Fitting an antibody to a bacterial all-beta domain

How does an antibody hold a surface that is both greasy and charged? Our site, on an alpha-amylase/branching enzyme C-terminal all-beta domain-containing protein from Bacteroidota, combines hydrophobic strands and a short helix with acidic and basic side chains. Covering the nonpolar parts can pay, but burying a charge without a partner is costly.

Target sequence: MDEANKTIAFERNHLIFVFNFHPSNSIPGYKFPVPRSGAYRLILNSDDLAFGGHGRIDPNTTYISKNDGSGNKLSIYNTNRTAQVFERMV

Starting antibody Fv, VH and VL: VH: QVQLVQSGSEVKKPGASVKVSCKASGYRFPIHTISWVRQAPGQGLEWMGWILSVFGMKKYGNNLQGRVTVTTDTSTATAYMEVRSLTSDDTAVYYCARSSPYGRALSLDVWGQGTLVTVSS VL: DVVMTQSPLSLPVTLGQPASISCRSSQSLVYFDGDNQLNWFQQRPGQSPRRLIYKASNRASGVPDRFSGSGSGTTFTLKISRVEAEDVGIYYCMQNLQAPLTFGQGTKVEIK

All structures and outcomes here are model predictions, and none comes from an experiment. Binder residues are marked VH or VL and numbered sequentially along each chain, while unmarked residues are the target's. Each step modifies the template, meaning the best design so far.

Step 1. With leucine in place of VL Val30, predicted binding comes out about equal to that of the starting design, which remains the template. Neither side chain at this CDR-L1 position touches the target consistently. Nearby, VL Tyr31 picks up Leu49 and VL Leu97 forms a backbone hydrogen bond with Ala50, to no evident benefit.

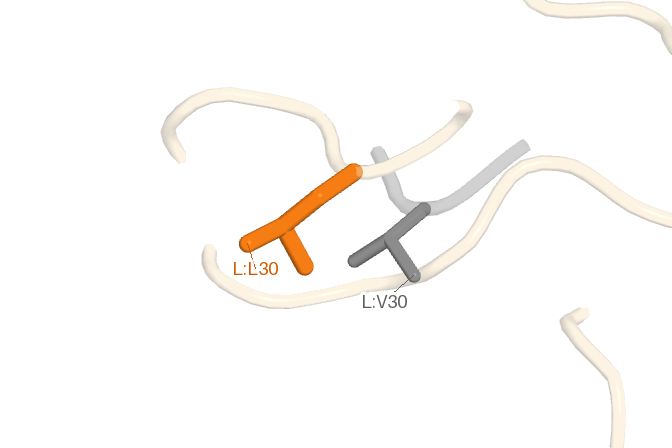
Leucine (orange) in place of VL Val30 (gray), with no target residue (blue in these close-ups) near enough to draw. Throughout, dashed lines are the polar contacts of just the one model drawn; the text counts only contacts that most of the models share.

Step 2. Tyrosine in place of VH Arg28, together with phenylalanine in place of VH Trp50, gives predicted parity, so neither is kept. In CDR-H1, the arginine's salt bridge to Glu87 gives way to ring packing against Asn13 and Leu15, which may compensate. In CDR-H2, the smaller aromatic still meets Phe51 on the target's helix.

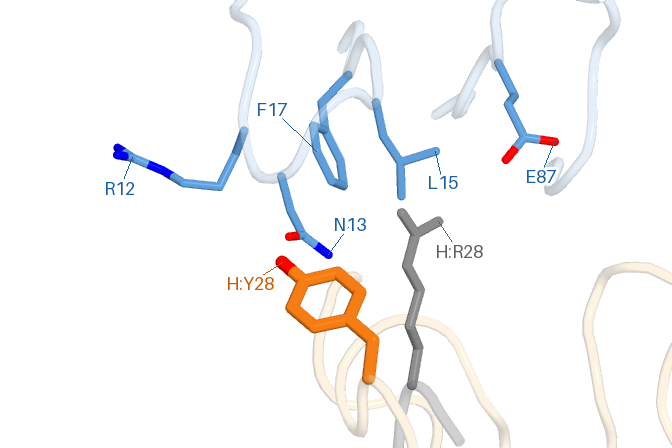
Tyrosine in place of VH Arg28, with the target's Asn13, Leu15, Phe17 and Glu87.

Step 3. The variant with serine in place of VH Pro30 keeps its predicted affinity, and the template stands. Neither residue has a lasting contact with the target. The neighbouring VH Arg28 loses its salt bridge to Glu87, which suggests that this pairing is not essential.

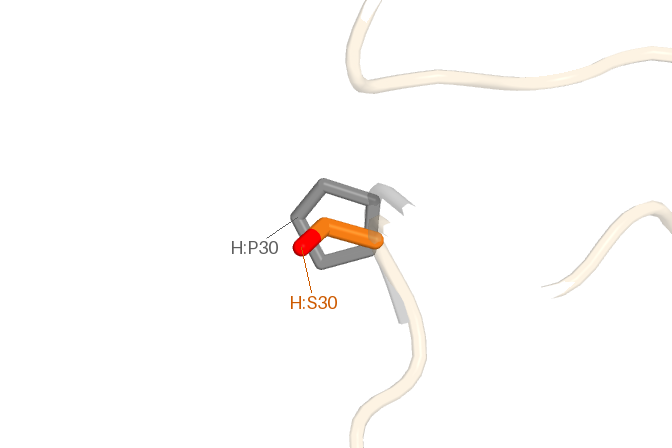
Serine in place of VH Pro30, with no target residue close enough to show.

Step 4. Next come valine in place of VH Ala105 and asparagine in place of VL Asp35, and modelled binding improves. Both enter the template. Valine in CDR-H3 offers Phe51 more nonpolar surface than alanine does, and VH Met57 now reaches that ring too, while VH Pro101 gains Ile43. VL position 35 makes no stable contact either way, though removing its charge could help near an acidic surface. Since the changes arrive together, we cannot divide the credit.

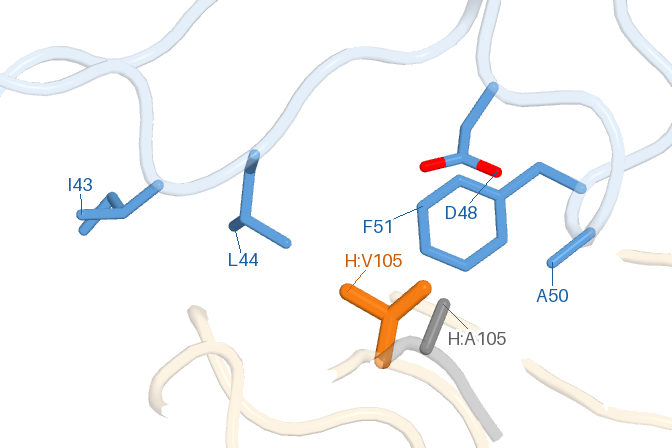
Valine in place of VH Ala105, with the target's Ile43, Leu44, Asp48, Ala50 and Phe51.

Step 5. With leucine in place of VH Phe55, predicted binding comes out stronger, and the change is carried forward. The phenylalanine in CDR-H2 lies across Leu44, Ser46, Ala83, Gln84 and Val85. Leucine retains Ala83 and Val85 but trades the rest for Phe17 and Phe19. Its branched shape probably settles into this hydrophobic strand surface better than a flat ring, and its neighbours are now all nonpolar.

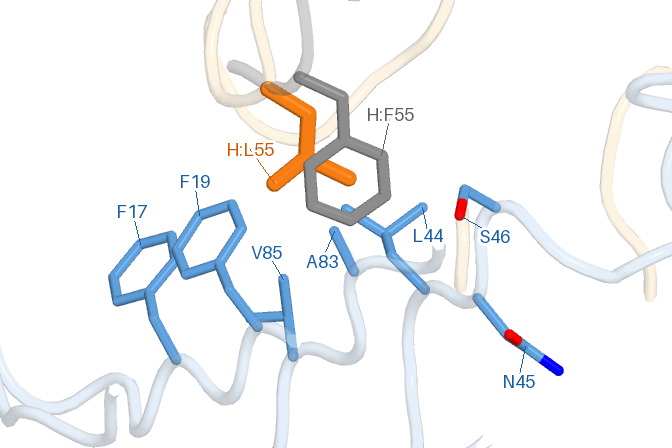
Leucine in place of VH Phe55, with the target's Phe17, Phe19, Leu44, Ser46, Ala83 and Val85.

Step 6. Alanine in place of VH Pro101, paired with leucine in place of VL Phe32, leaves computed affinity level, and the template is unchanged. Alanine holds Leu44 but lets go of Ile43. Leucine covers only Arg56 to Asp58 of a target loop that phenylalanine spans from Gly55 to Pro59. VL Tyr31 and VL Asp33 take up Gly55 and Pro59 respectively, perhaps making up the difference.

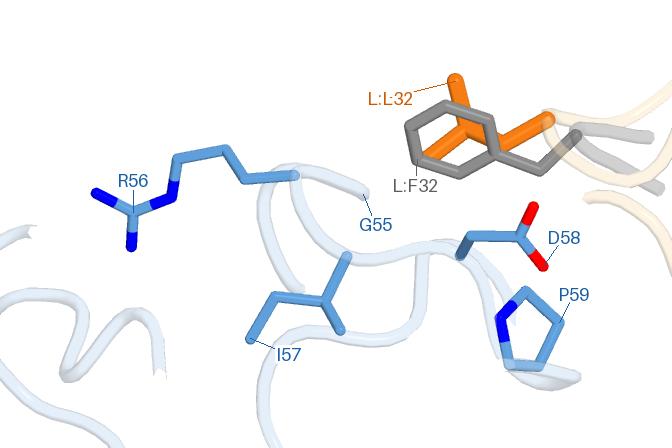
Leucine in place of VL Phe32, beside the target loop from Gly55 to Pro59.

Step 7. Leucine in place of VL Val30, now tried on the updated template, leaves predicted affinity where it is and is set aside. Once again neither residue engages the target, so the extra carbon has nothing there to cover.

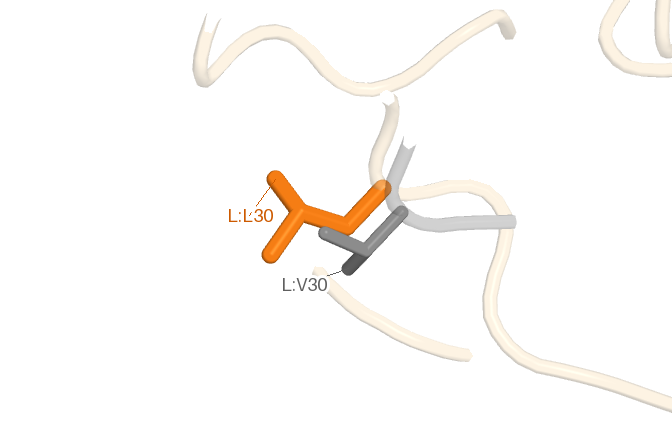
Leucine in place of VL Val30, with no target residue in drawing range.

Step 8. With tyrosine in place of VL Phe32, modelled binding persists unchanged, as does the template. The new hydroxyl allows a hydrogen bond to the backbone of Gly55, and the ring still rests on Ile57, Asp58 and Pro59. That bond may simply replace one with water, for little net return.

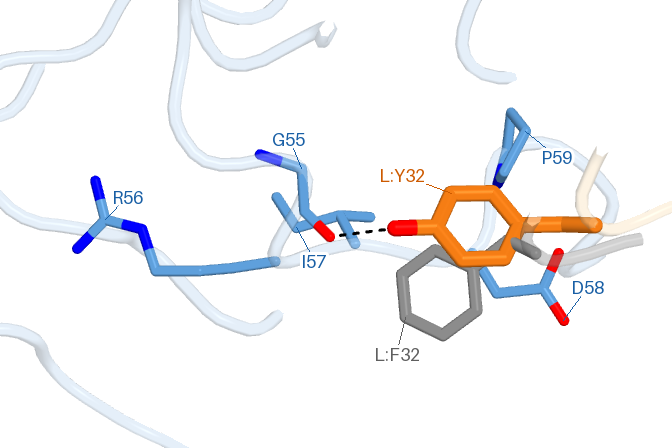
Tyrosine in place of VL Phe32, against target residues Gly55 to Pro59.

Step 9. With alanine in place of VH Tyr102, predicted binding comes out far weaker, and the tyrosine stays. This CDR-H3 ring lies against Arg41, Ile43 and Glu87 and hydrogen bonds to the glutamate, whereas a methyl group reaches none of them. VH Pro101 also slips off Ile43, and VH Arg28 off Asn13 and Leu15. The tyrosine appears to anchor this whole side of the interface.

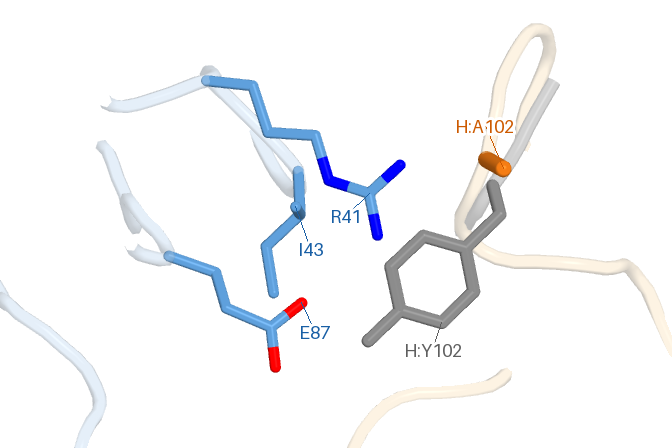
Alanine in place of VH Tyr102, with the target's Arg41, Ile43 and Glu87.

Step 10. Phenylalanine in place of VH Ile31 brings a large loss in predicted affinity and is dropped. Isoleucine in CDR-H1 sits on Leu44, while the ring meets Leu15 instead. VH Arg28 loses both Leu15 and its salt bridge, and VH Met57 leaves Phe51. The bulkier side chain probably fails to fit and nudges its neighbours out of position.

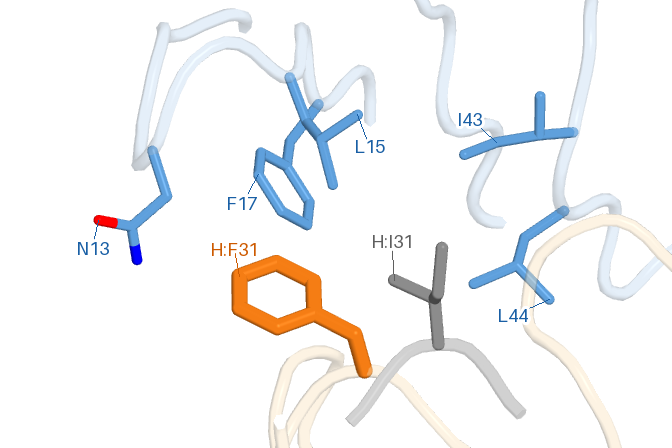
Phenylalanine in place of VH Ile31, with the target's Leu15, Phe17, Ile43 and Leu44.

Step 11. The variant with histidine in place of VH Tyr102 and isoleucine in place of VH Val105 is predicted to lose affinity, so the template holds. Histidine hydrogen bonds to Arg41 and Glu87 but no longer covers Ile43. Isoleucine extends beyond Phe51 to Ala50 and Asp48, bringing hydrocarbon up to a charged residue. Lost nonpolar cover or crowding could each be responsible, and this pair cannot tell us which.

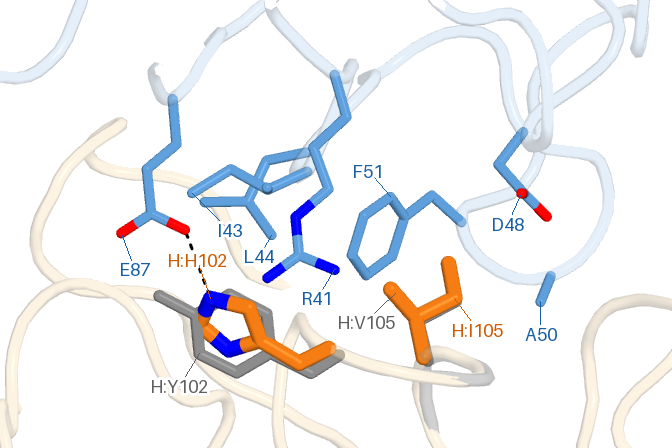
Histidine in place of VH Tyr102 and isoleucine in place of VH Val105, with the target's Arg41, Ile43, Asp48, Ala50, Phe51 and Glu87.

Step 12. With serine in place of VL Asp33, modelled binding improves, and this becomes the template. The aspartate in CDR-L1 hydrogen bonds to Asn60, whereas serine bonds to Asp58. A small neutral donor plausibly suits this acidic loop better than a carboxylate that Asp58 would repel. VL Tyr31 and VL Leu97 also gain contacts with Leu49, although VL Ala99 gives up its backbone hydrogen bond there.

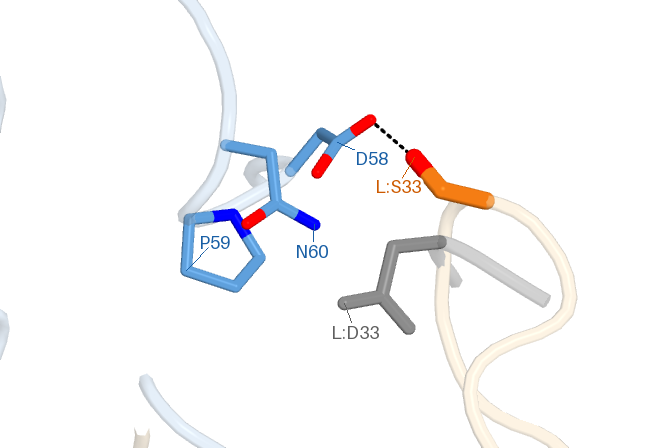
Serine in place of VL Asp33, with the target's Asp58, Pro59 and Asn60.

Step 13. With tyrosine in place of VH Arg28 and leucine in place of VL Asn96, predicted binding comes out much weaker, and both are discarded. Tyrosine hydrogen bonds to Asn13, as arginine does through that residue's backbone, but forfeits the Glu87 salt bridge. VL position 96, in CDR-L3, only grazes Ala50 before and after, yet VH Leu106 comes away from Phe51. Because the same tyrosine is tolerated in step 2, suspicion falls on the leucine, which might disturb loop packing. No variant isolates it, and the contacts hardly explain so large a drop.

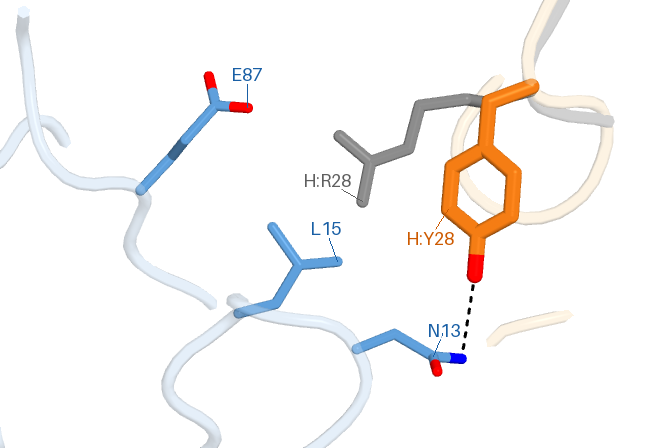
Tyrosine in place of VH Arg28, with the target's Asn13, Leu15 and Glu87.

Step 14. Tyrosine in place of VL Phe32, this time beside VL Ser33, gives predicted parity and is not adopted. It preserves the ring's packing and again bonds to the Gly55 backbone. Meanwhile the hydrogen bonds from VL Tyr31 to Asp48 and from VL Ser33 to Asp58 disappear, so gains and losses may cancel.

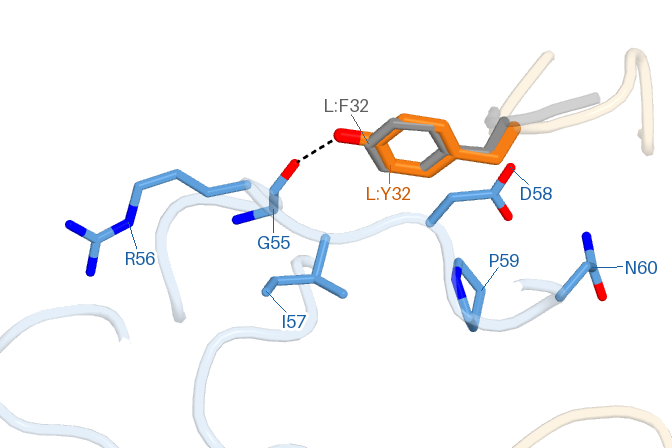
Tyrosine in place of VL Phe32, alongside the target loop from Gly55 to Asn60.

Step 15. The variant with phenylalanine in place of VH Arg28 and tyrosine in place of VL Phe32 keeps its computed affinity, leaving the template as it is. The tyrosine repeats the trade of step 14. Phenylalanine merely brushes Asn13 and Leu15, without arginine's hydrogen bond or salt bridge, another sign that those interactions contribute little.

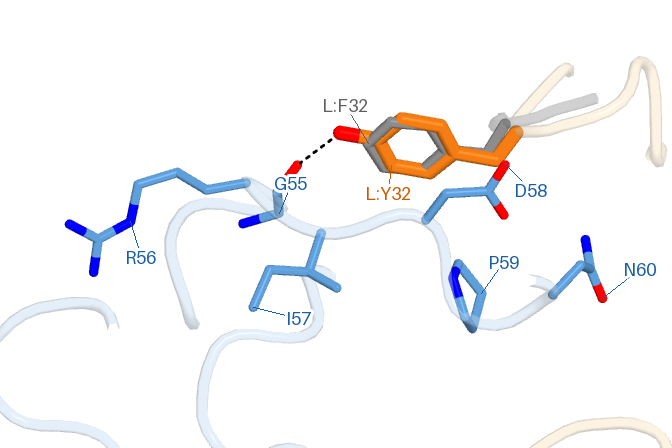
Tyrosine in place of VL Phe32, shown with target residues Gly55 to Asn60.

The best design overall is the template from step 12, carrying VH Leu55, VH Val105, VL Ser33 and VL Asn35. It is predicted to bind far better than the start, and its interface is modelled with confidence.

Final sequence: VH: QVQLVQSGSEVKKPGASVKVSCKASGYRFPIHTISWVRQAPGQGLEWMGWILSVLGMKKYGNNLQGRVTVTTDTSTATAYMEVRSLTSDDTAVYYCARSSPYGRVLSLDVWGQGTLVTVSS VL: DVVMTQSPLSLPVTLGQPASISCRSSQSLVYFSGNNQLNWFQQRPGQSPRRLIYKASNRASGVPDRFSGSGSGTTFTLKISRVEAEDVGIYYCMQNLQAPLTFGQGTKVEIK

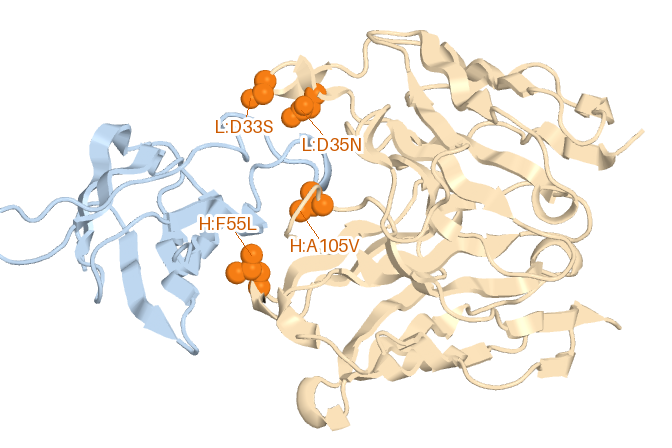
The final complex, with the target pale blue, the binder pale orange and side chains that differ from the start as orange spheres.

So what does this target want? On the strands, the predictions favor tyrosine at VH 102, covering Ile43 and bonding to Glu87, and branched aliphatic side chains in CDR-H1 and CDR-H2: VH Ile31 on Leu44, and VH Leu55 among Phe17, Phe19, Ala83 and Val85. Around Phe51 they favor a nonpolar collar including VH Trp50, Met57, Val105 and Leu106, though the valine's benefit is only seen together with VL Asn35.

On the acidic loops, the models favor a small neutral donor at VL 33 facing Asp58. VH Arg104 and VL Tyr31 partner Asp48, but neither is varied here. VL 32 and VH 28 appear more forgiving, and the changes tried at position 30 of either chain offer nothing.

The predictions argue against shrinking VH Tyr102 to alanine, putting a phenylalanine ring at VH 31 or leaving a negative charge at VL 33. They also disfavor VH His102 combined with VH Ile105, and VL Leu96 combined with VH Tyr28.